The target is the uncharacterized protein MJ0504 from Methanocaldococcus jannaschii: MKLFDYPGIQNTDETLKIAVERAKKGDIKSIVVASSTGYTAKKLLDLLEKEGLDLNVVVVTYHQGFHGEDTISMDKEVEEELKKRGAKVFRGSHALSGVERGISNKLGGYGPVQVIAETLRTFGQGVKVCYEITIMACDAGLIKAKEEVIAIGGTGRGADTAMVIKPANMNTFFNIEAREILCMPRIKKKVKEDDE

The starting design is an 80-residue minibinder: NERLRRRAQREIRRLERLLERLEELEWENGGYGSGDSSPPDYYPEGSILDILFHAIFETDKRIRALKRAIRKNDFSEVFQ

The predicted pose of the binder on its target:
């Protein structure tokens, strides 16, 4: 297990390298990667192509409307490129927010899904993302609940977390298992104080 | 189009500095970053973190549009 000192985009290349090295064992046939704009997904495909690996790659992007009504985070050109390169691009309701966010925005307070998300964030934002995108991909029919996947997530832009996960469908969420943590940040929040 | 390319390059440098400052402010205010495909469980609407979150997105979107314009040598969508 690799522990980065801090979270964030600077860990992206090493995270992807670790994930692809794990995929070389040949026992896992799918990678689920979080990529709102396609930045991380393009780098993953570049590395898989370089290594000659033919995997089921599921790219999970933001739901429509995330940054304002009817907005789409991933450019159309980028989405088409990813699909032409063999990846599946999925856009759907977020498993660890969904309608509960709408309730909180309207009425205030918190709900049980928020408690799940905050609990997962004690391992880092990337772990929460890995759980969420795995559930989303599984409910979308792009991976199977009983077949392990490599999940890739991050904190902010890029990637800093890679995991082996036994998936689950959303309605049986607690059948999910974190089976391996390949890398994650050790410190969960970035400290912006410069060292001399 | 050399003038427009140079203008886009200057704007990208300016926006990249802005993006870095916005991300620093997000971290300083206790944020956990705007996930690449899955957000935090949304900062409270109208909070400082929510405002920063949306500004980061719009800034990054503008940077990507400018880089695309340079790549295509077509600035019609980014400059009036």
């Amino acid at each position: 297990m690799k522990l980065f000192d801090y979270p964030g985009i600077q860990n992206t290349d090493e995270t992807l390298k670790i994930a692809v090295e794990r995929a070389k064992k040949g026992d896992i046939k799918s990678i689920v990667v979080a990529s709102s704009t396609g930045y991380t997904a393009k780098k993953l495909l570049d590395l898989l192509e370089k290594e000659g690996l033919d995997l089921n790659v599921v790219v999970v992007t933001y739901h429509q409307g995330f940054h304002g009504e009817d907005t789409i985070s991933m450019d159309k050109e980028v989405e088409e490129e990813l699909k032409k390169r063999g990846a599946k691009v999925f856009r759907g309701s977020h498993a660890l927010s969904g309608v509960e966010r709408g309730i909180s925005n309207k009425l205030g307070g918190y709900g049980p899904v928020q408690v799940i998300a905050e609990t997962l964030r004690t391992f880092g934002q990337g772990v929460k993302v890995c759980y969420e995108i795995t559930i989303m991909a599984c409910d979308a029919g792009l991976i199977k609940a009983k077949e392990e996947v490599i999940a890739i997530g991050g904190t902010g832009r890029g990637a800093d977390t890679a995991m082996v996960i036994k998936p689950a469908n959303m309605n049986t969420f607690f059948n999910i298992e974190a089976r391996e943590i390949l890398c994650m940040p050790r410190i969960k929040k970035k400290v912006k104080e410069d060292d001399e | 189009n050399e003038r427009l390319r140079r203008r886009a390059q200057r704007e990208i440098r300016r926006l990249e500095r802005l993006l870095e400052r916005l991300e620093e402010l997000e971290w300083e205010n206790g944020g956990y970053g705007s996930g690449d495909s899955s957000p935090p469980d949304y900062y409270p609407e109208g909070s400082i973190l929510d405002i920063l979150f949306h500004a980061i997105f719009e800034t990054d979107k503008r940077i990507r549009a400018l880089k695309r314009a340079i790549r295509k040598n077509d600035f019609s969508e980014v400059f009036q």

The binder has two helices joined by a long loop. That loop runs from the target's Ser35–Thr40 and Gly154–Gly156 segments, past target Tyr62 and His94, to a charged patch around target Arg101, Arg121 and Lys128. The first helix meets target Arg157 and Lys190, and the second meets target Phe66, His67 and Asp75.

All structures and binding outcomes here are computed, and none comes from an experiment. Each round alters the best design so far, called the template.

## Round 1: Trp27Phe

What happens when the binder's Trp27, which rests against target Pro7, Thr155 and Lys190, becomes phenylalanine?

Predicted affinity stays about level, and the template is unchanged. Phe27 gives up Pro7 but still reaches the other two residues, so the smaller ring appears sufficient.

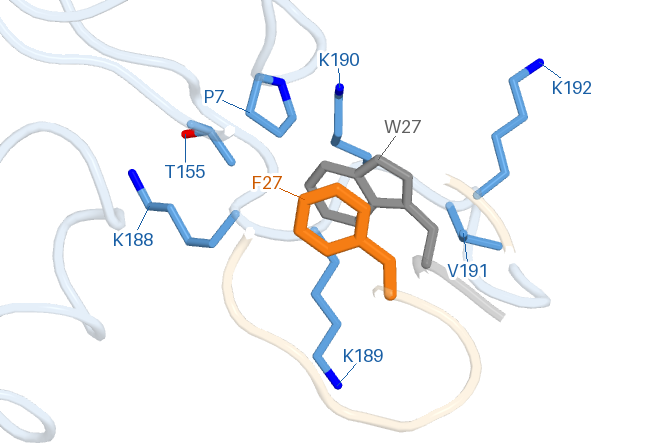
Trp27Phe near target Pro7, Thr155 and Lys190, with the old side chain gray, the new one orange and target residues blue. The close-ups each come from a single predicted structure, whose polar contacts are dashed; the text counts only contacts that most of the models share.

## Round 2: Trp27Phe and Pro39Leu

What if Trp27Phe is paired with Pro39Leu, at a loop position touching target Tyr62, Phe66 and His94?

Predicted affinity rises, and both changes enter the template. Leu39 leaves Phe66, keeps Tyr62 and His94, and adds target Val129, Glu132, Ile133 and Met136. Since Trp27Phe alone is neutral, the gain probably comes from leucine filling this largely hydrophobic pocket.

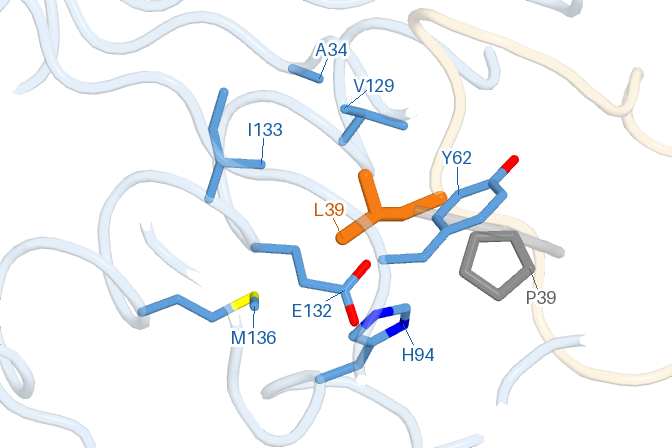
Pro39Leu among target Tyr62, His94, Val129, Ile133 and Met136.

## Round 3: Asp41Tyr

The loop's Asp41 forms salt bridges with target Arg101, Arg121 and Lys128, but also lies near the like-charged target Glu118. How does tyrosine fare there?

The change is computed to be unfavorable. Tyr41 hydrogen-bonds to target Gln114 and leans on target Ala117 and Arg121, which apparently cannot make up for the lost salt bridges.

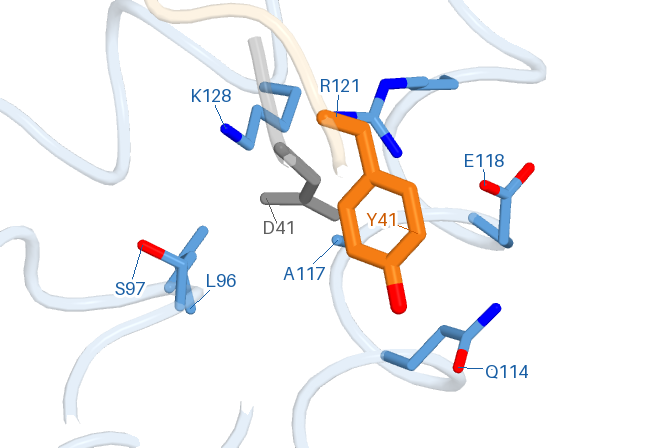
Asp41Tyr with target Gln114, Glu118, Arg121 and Lys128.

## Round 4: His54Asn

On the binder's second helix, His54 lies against target His67. Does asparagine make a difference?

Predicted affinity falls slightly. Asn54 only grazes His67, suggesting that the larger histidine ring supplies a little useful packing.

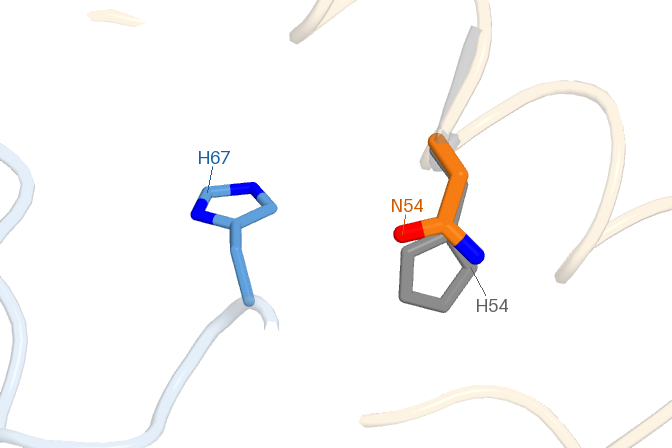
His54Asn beside target His67.

## Round 5: Gly35Asn and Pro40Tyr

In the binder's loop, the Gly35 backbone hydrogen-bonds to target Tyr62, while Pro40 contacts target Tyr62 and Phe66. What do Gly35Asn and Pro40Tyr do together?

They are expected to reduce affinity sharply, and the binder can no longer be placed reliably. Glycine permits unusual backbone angles and proline restricts them, so the loop may lose its shape. Neither change can be blamed individually.

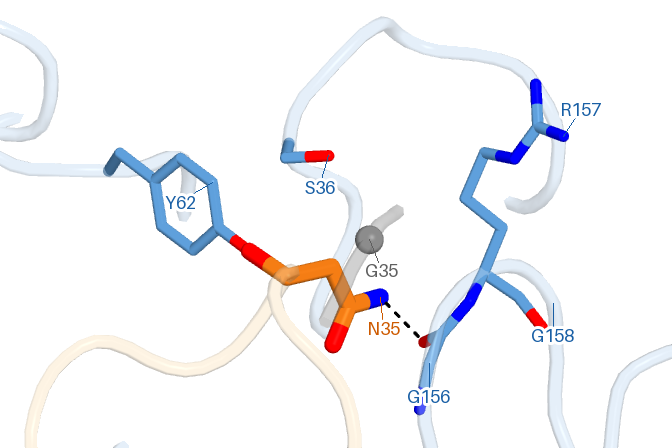
The Gly35Asn site with target Ser36, Tyr62 and Arg157.

## Round 6: Glu23Asp

The first helix's Glu23 lies along target Arg157 and pairs with its charge. What follows from shortening it to aspartate?

Predicted affinity falls. Asp23 keeps that salt bridge and even adds one to target Lys190, but the binder's Phe27 and Ser38 lose target Thr155, and its Leu39 loses target Tyr62. The new pairing may come at the cost of packing elsewhere.

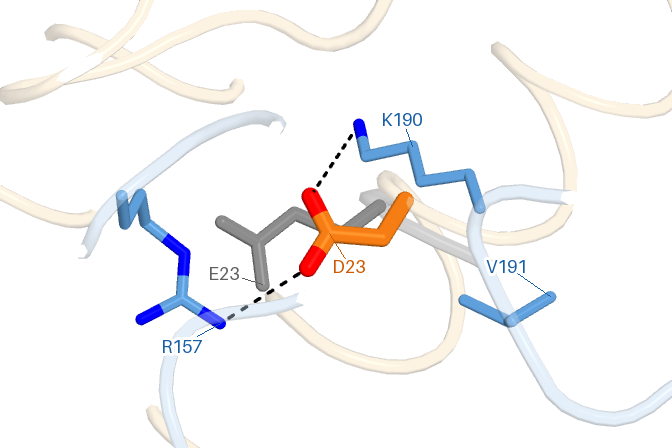
Glu23Asp near target Arg157 and Lys190.

## Round 7: Ser38Gly and Asp41Tyr

The loop's Ser38 hydrogen-bonds to target Gln125 and Tyr62 and touches target Thr155 and Gly156. How does Ser38Gly combine with Asp41Tyr, which again replaces the salt-bridging aspartate?

The pair is computed to be strongly unfavorable, with no dependable bound structure. Because Asp41Tyr alone costs less, the glycine probably adds to the harm, perhaps by removing a hydrogen bond and loosening the loop.

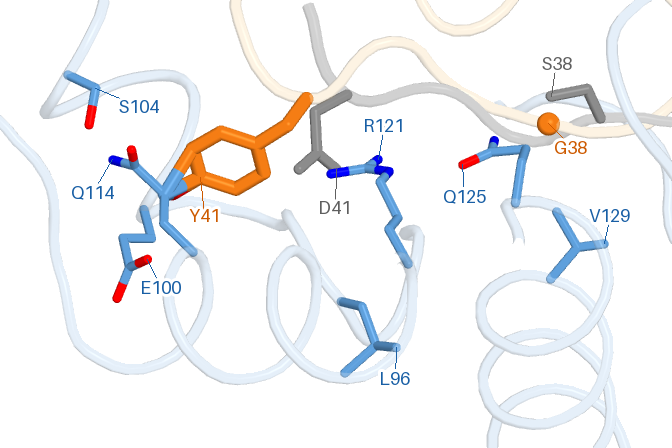
The Ser38Gly and Asp41Tyr sites with target Gln114, Arg121 and Gln125.

## Round 8: Leu39Gly

What happens if the binder's Leu39, seated among target Tyr62, His94, Val129, Ile133 and Met136, is cut back to glycine?

Predicted affinity falls steeply. Gly39 merely brushes target Phe66, and the binder shifts on the target. This supports the idea that leucine anchors the loop.

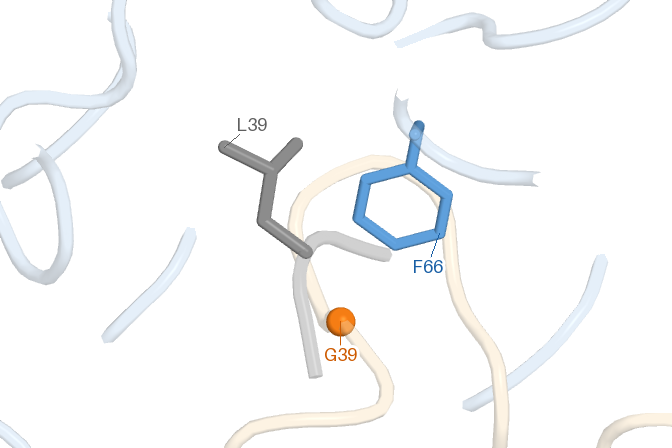
Leu39Gly near target Phe66, with the old binder overlaid on the new pose.

## Round 9: Ser37Asn

The loop's Ser37 hydrogen-bonds to target Thr40 and the backbone of target Ala34, while nestling against target Gly158 and Ala159. How does asparagine compare?

It is expected to reduce affinity. Asn37 keeps the Thr40 bond and adds one to the Gly158 backbone, but loses Ala34 and Ala159, and the binder's neighboring Asp36 loses hydrogen bonds too. The longer side chain probably crowds a tight space.

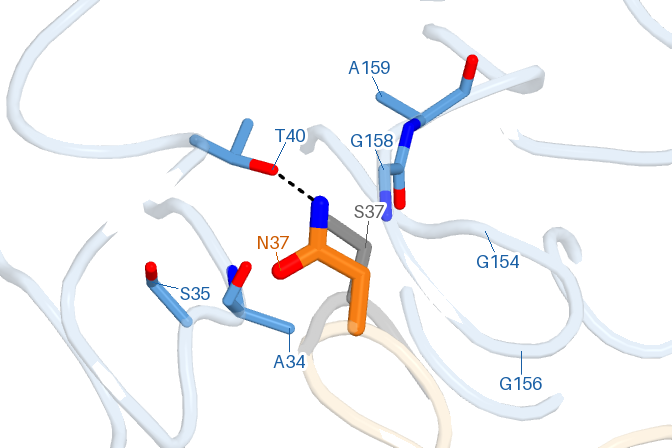
Ser37Asn among target Ala34, Thr40, Gly158 and Ala159.

## Round 10: Ser37Ala

And if the same serine becomes alanine, without the hydroxyl that reaches target Ala34 and Thr40?

This change is computed to be favorable and joins the template. Ala37 retains the backbone hydrogen bonds to target Gly154 and Gly156 and still fits against target Gly158 and Ala159. No new contact explains the gain, though a methyl group may be cheaper to bury here than a hydroxyl, which must shed water.

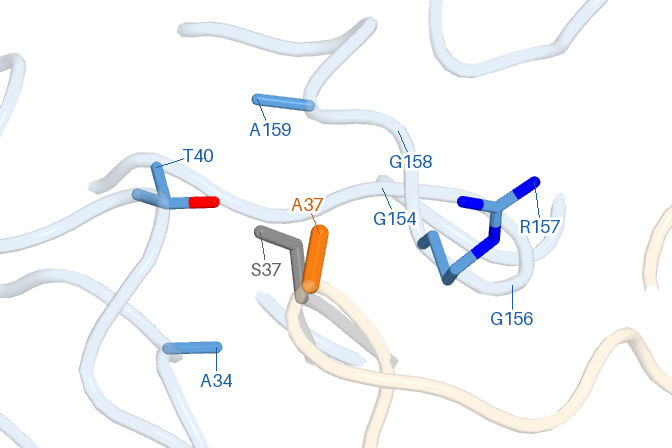
Ser37Ala with target Thr40, Gly154, Gly156, Gly158 and Ala159.

## Round 11: Glu28His and Gly35Leu

The first helix's Glu28 touches target Lys192, and the loop's Gly35 bonds through its backbone to target Tyr62. What comes of Glu28His with Gly35Leu?

Predicted affinity falls. His28 hydrogen-bonds to target Asp194 and Leu35 reaches target Arg157, but the binder's Asp36 and Ala37 both lose backbone bonds to target Gly156. A disturbed loop is a plausible cause, although the two changes cannot be separated.

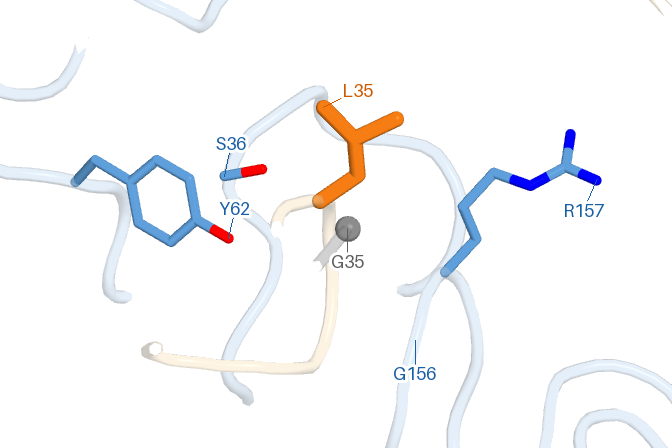
Gly35Leu near target Tyr62, Gly156 and Arg157.

## Round 12: Asp36Met

The loop's Asp36 hydrogen-bonds to the side chains of target Ser35, Thr37 and Thr40, and to the target backbone from Ser36 through Thr40. What does methionine do in its place?

A large fall in predicted affinity follows, and no trustworthy placement of the binder emerges. The target segment seems to cradle the carboxylate in hydrogen-bond donors, much as proteins hold phosphate, and methionine is poorly equipped to satisfy them.

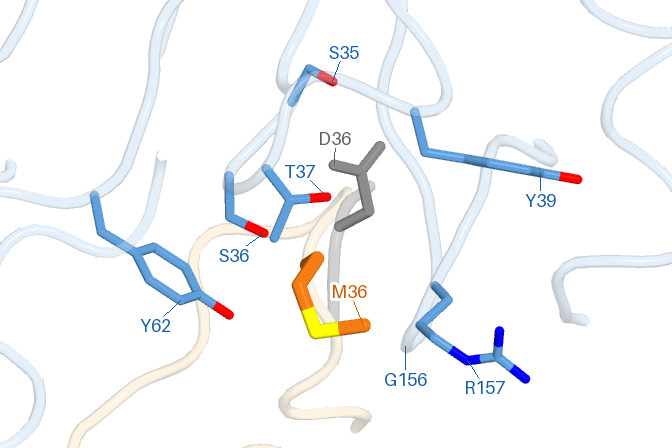
The Asp36Met site with target Ser35, Ser36, Thr37 and Tyr39.

## Round 13: Phe53Gln

The second helix's Phe53 sits against target Phe66 and His67. What is the effect of trading its ring for glutamine?

The change is expected to enhance affinity and is carried forward. Gln53 contacts only Phe66, so the contacts do not account for the improvement. A polar side chain may simply suit this spot better.

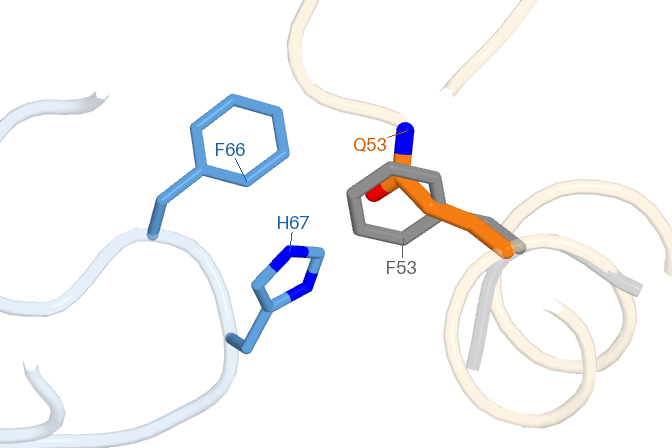
Phe53Gln beside target Phe66 and His67.

## Round 14: Glu45Pro

The loop's Glu45 has no lasting contact with the target. Does proline matter here?

Predicted affinity is essentially unchanged, so the template keeps glutamate. Pro45 touches target Asn105, apparently to little net effect.

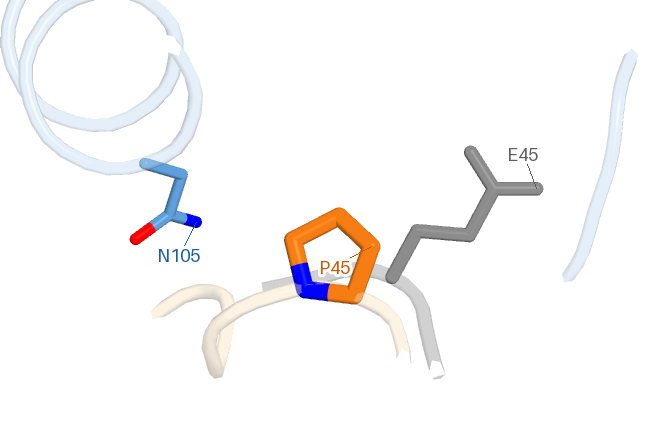
Glu45Pro next to target Asn105.

## Round 15: Glu20Asp

The first helix's Glu20 also lacks a consistent partner on the target. What does aspartate bring?

It is computed to be unfavorable. Asp20 forms a salt bridge with target Arg157, while the binder's Asp36, Ala37 and Ser38 each lose a contact. As with Glu23Asp, a new charge pair on the helix may disturb how the loop sits.

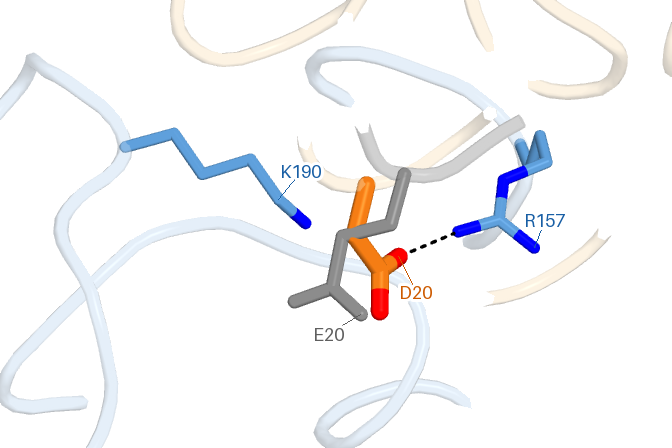
Glu20Asp near target Arg157 and Lys190.

## What this target wants

The best design combines Trp27Phe, Ser37Ala, Pro39Leu and Phe53Gln: NERLRRRAQREIRRLERLLERLEELEFENGGYGSGDASLPDYYPEGSILDILQHAIFETDKRIRALKRAIRKNDFSEVFQ

Its predicted affinity is far above that of the starting design, with moderate confidence in the modelled interface.

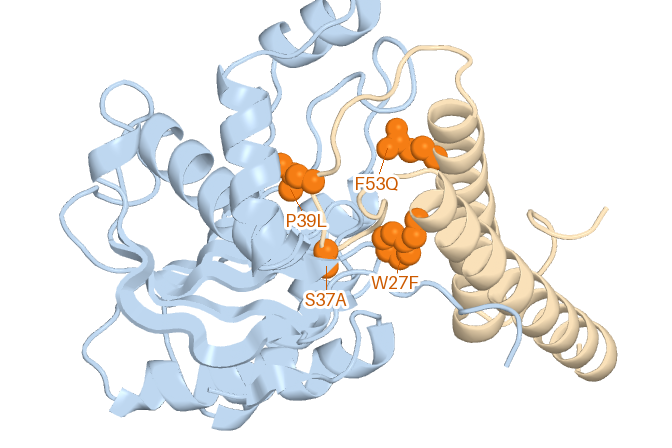
The final complex, with the target pale blue, the binder pale orange and the changed side chains as orange spheres.

The predictions favor a binder whose loop carries the interface. They call for aspartate at position 36 to meet the hydrogen-bond donors of target Ser35–Thr40, a small nonpolar alanine at 37, and leucine at 39 to fill the pocket by target Val129, Ile133 and Met136. At 41, they favor aspartate facing target Arg121 and Lys128. The binder's Gly35, Ser38 and Pro40 look worth keeping, though each is altered only alongside another change.

On the helices, either phenylalanine or tryptophan serves at 27, glutamine is preferred to phenylalanine at 53, and histidine has a slight edge over asparagine at 54. The predictions argue against emptying the leucine pocket, adding bulk at 37, replacing the aspartate at 36 or 41 with a large neutral residue, or shortening the glutamates at 20 and 23. An extra salt bridge on a helix appears to be a poor trade when the loop loses contacts.